Client: The target is a nucleoside deaminase from Verrucomicrobiales.

Target sequence: MVVKDGEIVGEGHNRVVATNDPTAHGEVVAIRDACSRLGAFSLAGCEIYTTGEPCPMCLGAIHWARIGRIYYGFGISDAAGIGFDDREFYRQFTLPLEERDVPITESSSGEAKLLLAEYLALPNRVAY

Starting minibinder: MSVVEKLKRLIVRVAREDMSREDKRDLLRRILDDDDFRDDLRSFSRDDLRRLVREIHREYRDDEDVFRAIAIFLFLVSPLFGNITFVLPRH

Consultant: All structures and binding effects here are computed, not measured, and may be mistaken.

Client: What does F67Y/L74F/V87A do?

Consultant: It is predicted to destabilize the complex strongly. Originally, helix residues F67 and L74 flank the target's Y49, while strand residue V87 nestles among the target's V9, A30, A34, C46 and I48. Alanine may underfill that hollow, but the mutant has no reliable pose to interpret.

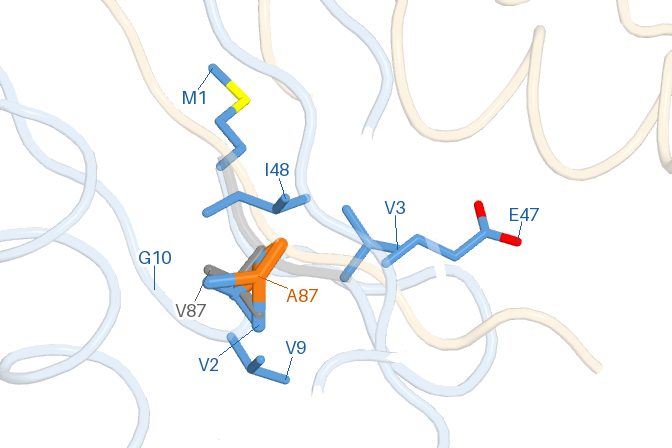
V87A near target V9, G10 and I48, with the old side chain gray, the new one orange and target residues blue. These views use one predicted model apiece and draw its polar contacts as dashes; the text counts only contacts that most of the models share.

Client: And I70L/A71M/L74A?

Consultant: The complex is predicted to be much less stable. Within this helix, M71 reaches more of the target, adding Y49 and T50. However, L70 loses the target's Y49, and A74 only grazes its T51. Extra reach at one position apparently cannot replace its neighbors' packing.

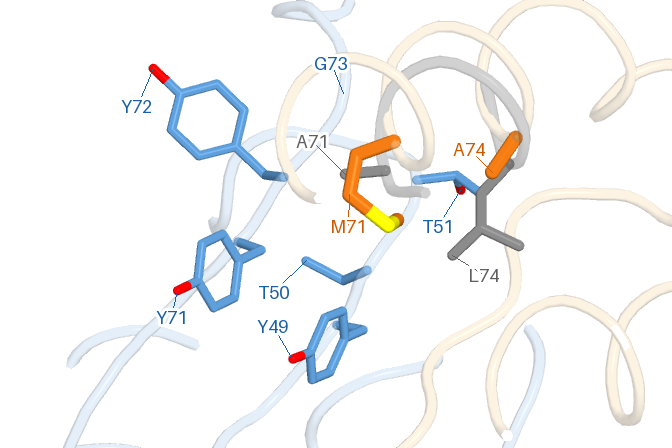
A71M and L74A beside target Y49, T50, Y71 and Y72.

Client: What about F67K/R68E?

Consultant: Predicted stability is essentially unchanged, so neither mutation is kept. Like phenylalanine, K67 lies against the target's Y49 and Y71, and it adds a salt bridge to the target's E47. Position 68 touches the target's Y71 with either charge. Elsewhere, binder R46 loses its salt bridge, perhaps offsetting the gain.

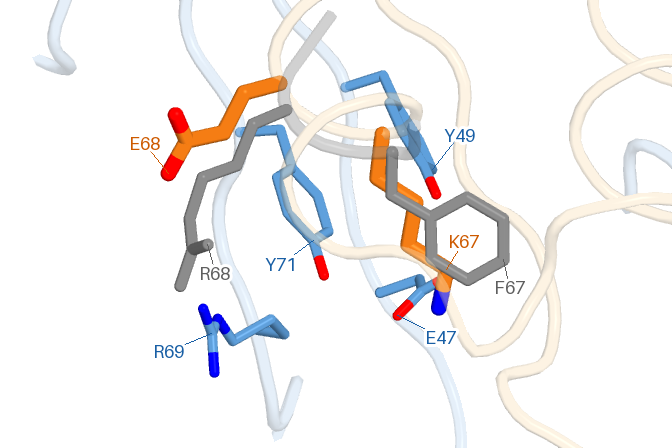
F67K and R68E with target E47, Y49 and Y71.

Client: How does E64T/F67K/L80V fare?

Consultant: This design is predicted to stabilize the complex and becomes the current lead. Lysine suits 67 chemically: its hydrocarbon stem meets the target's tyrosines while its charged tip pairs with the target's E47. In the same helix, T64 gives up a salt bridge to the target's R69 and a hydrogen bond to its Y71, and position 80 has no lasting target contact either way. No single mutation can take the credit.

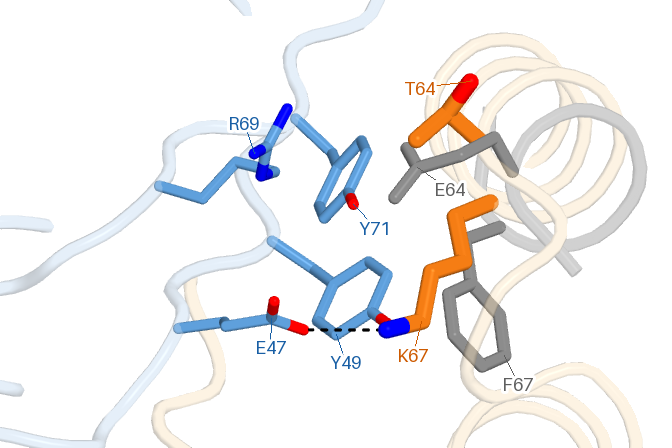
F67K and E64T near target E47, Y49, R69 and Y71.

Client: What happens with R61V/R68E/H91N?

Consultant: The mutations are predicted to stabilize the complex, and all three join the current lead. Loop position 61 loses a faint contact with the target's D5, terminal position 91 still just brushes it, and E68 only skims the target's Y71 and Y72. Binder R21 gains contacts with the target's Y72, but the mutated residues' own contacts don't explain the improvement.

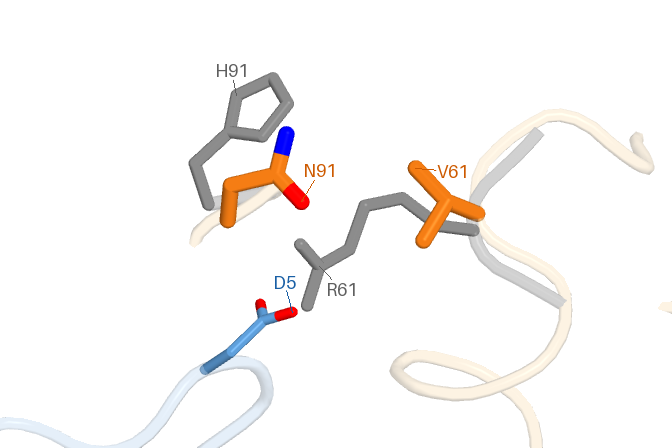
H91N and R61V near target D5.

Client: And E22M/T64A/L74K?

Consultant: They are predicted to destabilize the complex. M22 removes a like-charge pairing with the target's D78, while A64 loosens contact with its Y71. K74 stays against the target's Y49 and adds hydrogen bonds to its T50 and T51, but burying a charge in leucine's place may cost more than those bonds repay.

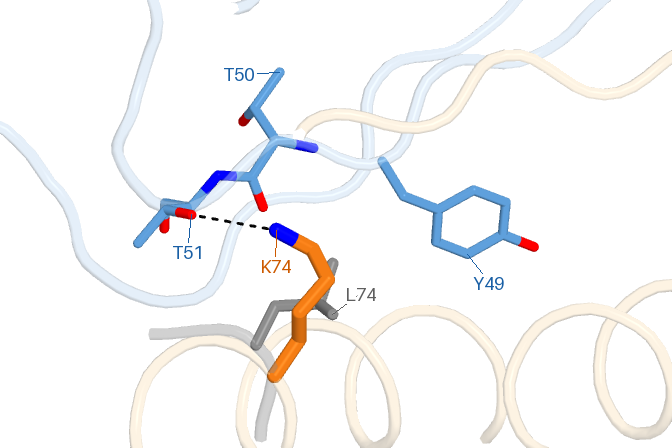
L74K beside target Y49, T50 and T51.

Client: What about N83F/L88V/P89I?

Consultant: The prediction is a less stable complex. Loop residue F83 gains a backbone hydrogen bond to the target's N14. On the strand, V88 retains leucine's contacts, and I89 adds backbone bonds to the target's G6 and E7, helped by the amide hydrogen that proline lacks. These local gains leave the decline unexplained.

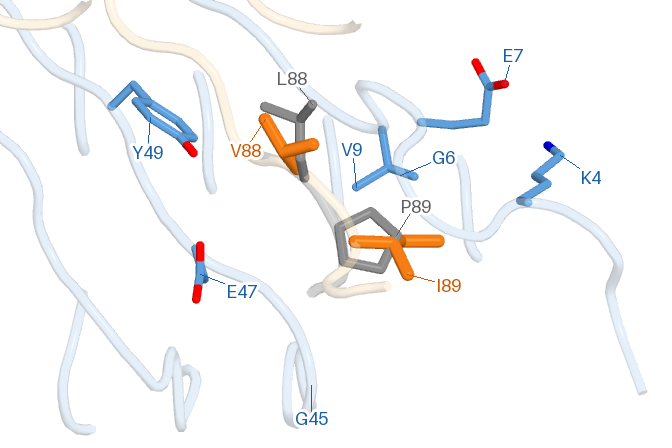
L88V and P89I among target G6, E7, V9 and Y49.

Client: How about R46L/T64E/N91H?

Consultant: Stability is predicted to stay about level, so the current lead stands. Helix residue L46 drops the salt bridge to the target's E11, E64 restores the one to its R69, and H91 remains peripheral. The two bridges may cancel, or neither may matter much.

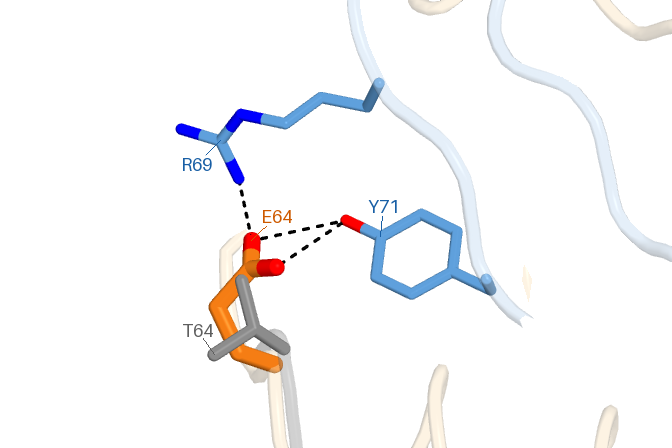
T64E with target R69 and Y71.

Client: What does K67V/P89F do?

Consultant: It is predicted to destabilize the complex severely. V67 still touches the target's Y49 and Y71 but cannot pair with its E47. F89 extends from the target's V9 to its K4, L38 and C46, and bonds to its E7 backbone. The lost charge pair is the more obvious suspect.

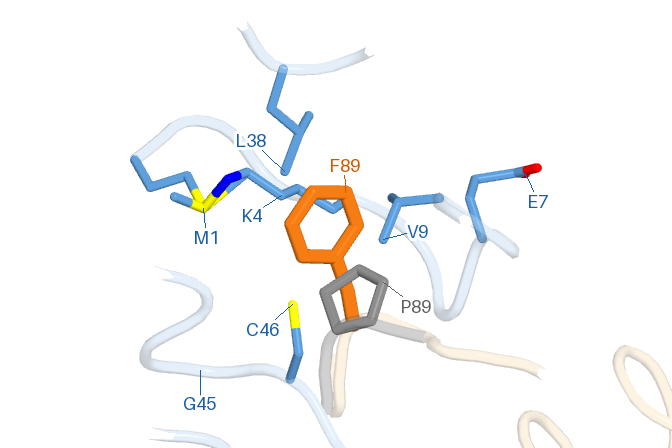
P89F among target K4, E7, V9, L38 and C46.

Client: And R21W/F75T?

Consultant: This pair is predicted to destabilize the complex. Both sit in helices facing the target's G73. W21 touches the target's F74 but loses arginine's hydrogen bonds to its Y72. T75 trades aromatic packing against the target's T51 for a bond to that residue's backbone. Either exchange could be responsible.

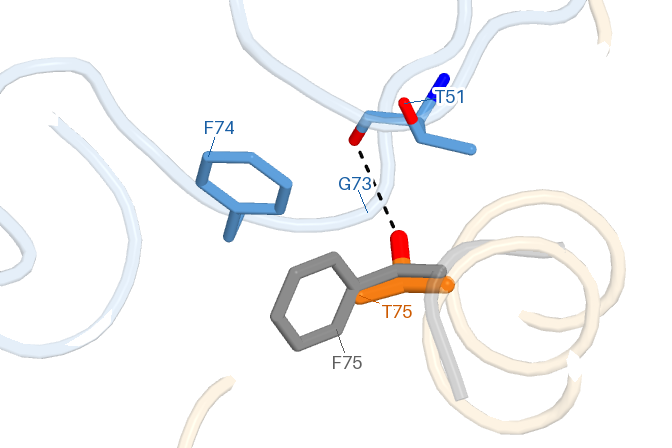
F75T beside target T51, G73 and F74.

Client: What comes of K67V/E68K/I72P?

Consultant: A large loss of stability is predicted. V67 lacks both the salt bridge to the target's E47 and contact with its Y49, while K68 rests against its Y71. P72 still meets the target's G73, but proline may distort this helix.

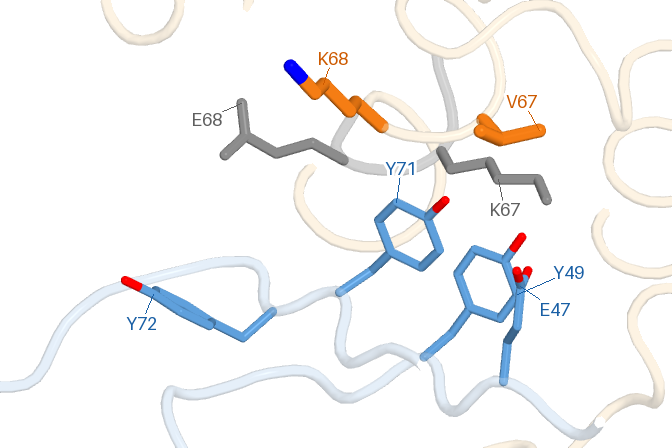
K67V and E68K near target E47, Y49 and Y71.

Client: What about P89F/N91H?

Consultant: Predicted stability hardly moves, and the current lead stays. F89 again spreads across the target's K4, V9, L38 and C46, with H91 at the fringe. Since phenylalanine is tolerated here, K67V probably causes the drop in K67V/P89F.

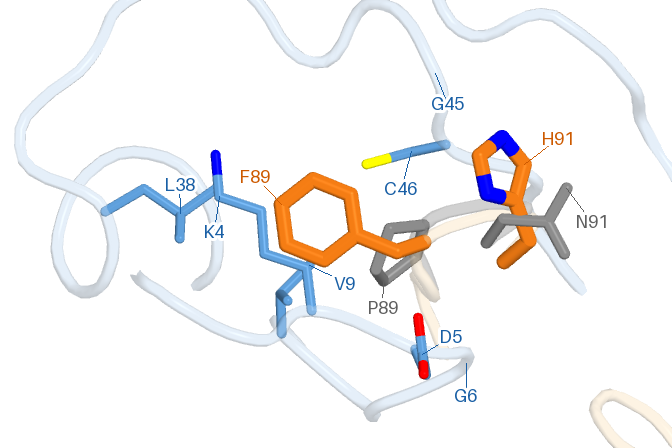
P89F and N91H near target K4, D5, V9 and L38.

Client: How does R50F/T85S/L88F fare?

Consultant: It is predicted to destabilize the complex markedly. Helix residue F50 forfeits the salt bridge to the target's E11, and both F50 and F88 lose its I8. On the strand, S85 keeps the hydrogen bond to the target's T50 but, lacking threonine's methyl, no longer touches its G26 and A30. Any of these losses could contribute.

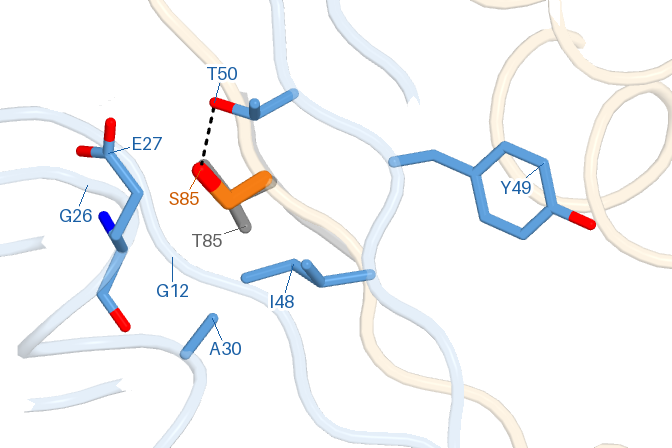
T85S with target G26, E27, A30 and T50.

Client: And K67L/F75Y?

Consultant: The complex is predicted to lose stability. Y75 keeps phenylalanine's contacts with the target's T51, G73 and F74, and its hydroxyl gains no bond. L67 covers the target's Y49 and Y71 without the salt bridge to its E47, again suggesting that aliphatic packing cannot replace lysine.

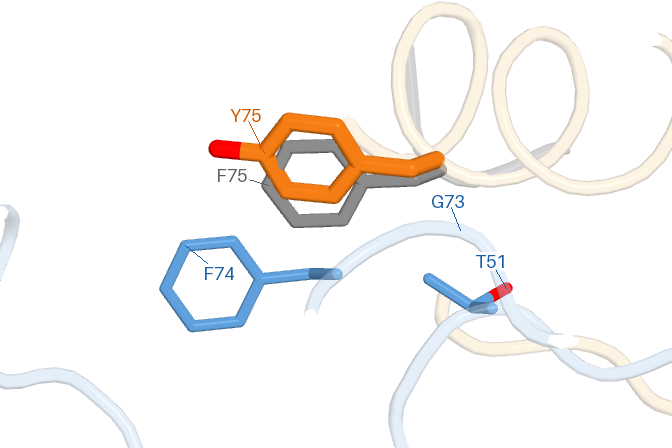
F75Y beside target T51, G73 and F74.

Client: What happens with R54K/L88S?

Consultant: These mutations are predicted to destabilize the complex greatly. Helix residue K54 gains a salt bridge to the target's E7 but leaves its I8. S88 bonds to the target's backbone yet abandons leucine's packing against its E7, I8 and Y49. Polar bonds seem a poor substitute for that hydrophobic cover.

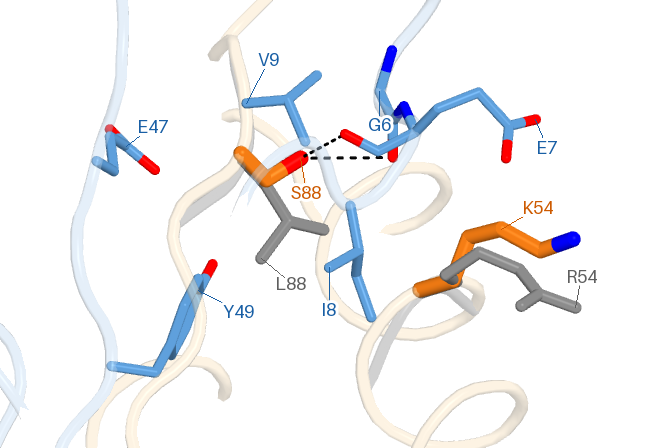
L88S and R54K near target G6, E7, I8 and Y49.

Client: What about V87I/P89K?

Consultant: It is predicted to stabilize the complex and becomes the current lead. I87 preserves the strand's backbone pairing and reaches the target's I31 and L43, while leaving its A34. K89 exchanges contact with the target's V9 for backbone bonds to its G6 and E7 and a salt bridge to its D5. I89 and F89 also add backbone bonds in designs that don't improve, so the charge, the larger residue at 87, or both may be what helps.

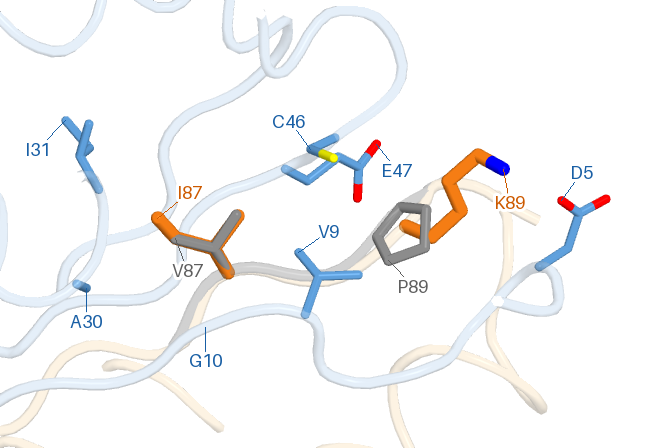
V87I and P89K with target D5, V9, A30 and I31.

Client: And R21L/K67V?

Consultant: The pair is predicted to destabilize the complex sharply. L21 loses arginine's hold on the target's Y72 and G73, and V67 again keeps the tyrosine contacts without the bridge to the target's E47. Both losses plausibly count.

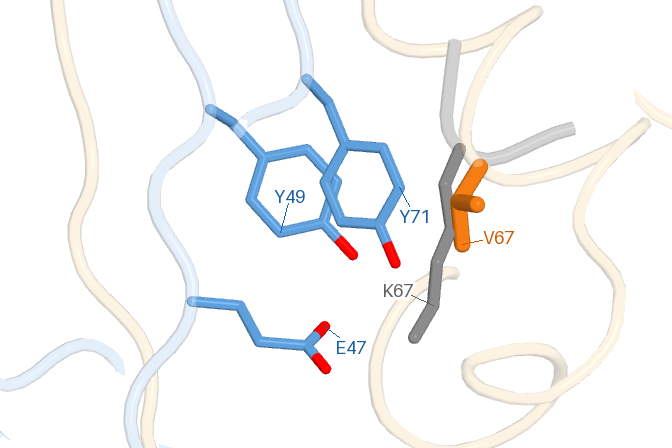
K67V beside target E47, Y49 and Y71.

Client: Which design is best overall?

Consultant: The one carrying R61V/E64T/F67K/R68E/L80V/V87I/P89K/H91N. It has a confidently modelled interface and is predicted to form a far more stable complex than the starting binder.

Final sequence: MSVVEKLKRLIVRVAREDMSREDKRDLLRRILDDDDFRDDLRSFSRDDLRRLVREIHREYVDDTDVKEAIAIFLFLVSPVFGNITFILKRN

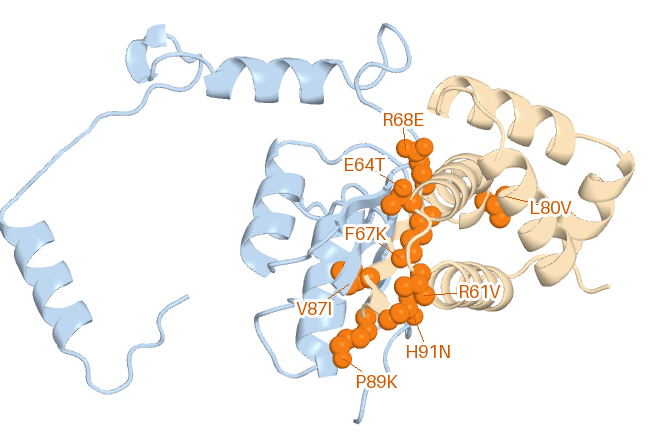
The final complex, with the target pale blue, the binder pale orange and side chains that differ from the start as orange spheres.

Client: What does this target want from a binder?

Consultant: The predictions favor a strand at binder positions 85 to 89, hydrogen-bonded between the target's G6 to G12 stretch and its strand around E47 and Y49. They favor threonine at 85, isoleucine in the hydrophobic hollow at 87, leucine at 88, and lysine at 89 facing the target's D5.

On the helices, they favor lysine at 67 to reach the target's E47 past its tyrosines, with hydrophobic I70, L74 and F75 covering the target's Y49 to T51. Binder R21 supplies a hydrogen bond to the target's Y72 backbone, and R50 pairs with the target's E11. Positions 46, 64, 68 and 91 look more tolerant.

The predictions disfavor valine or leucine at 67, smaller side chains at 74, 75, 85, 87 or 88, a charge at 74, proline at 72, and hydrophobic replacements for R21 or R50. Because mutations come in groups, these preferences are inferences, best supported at 67.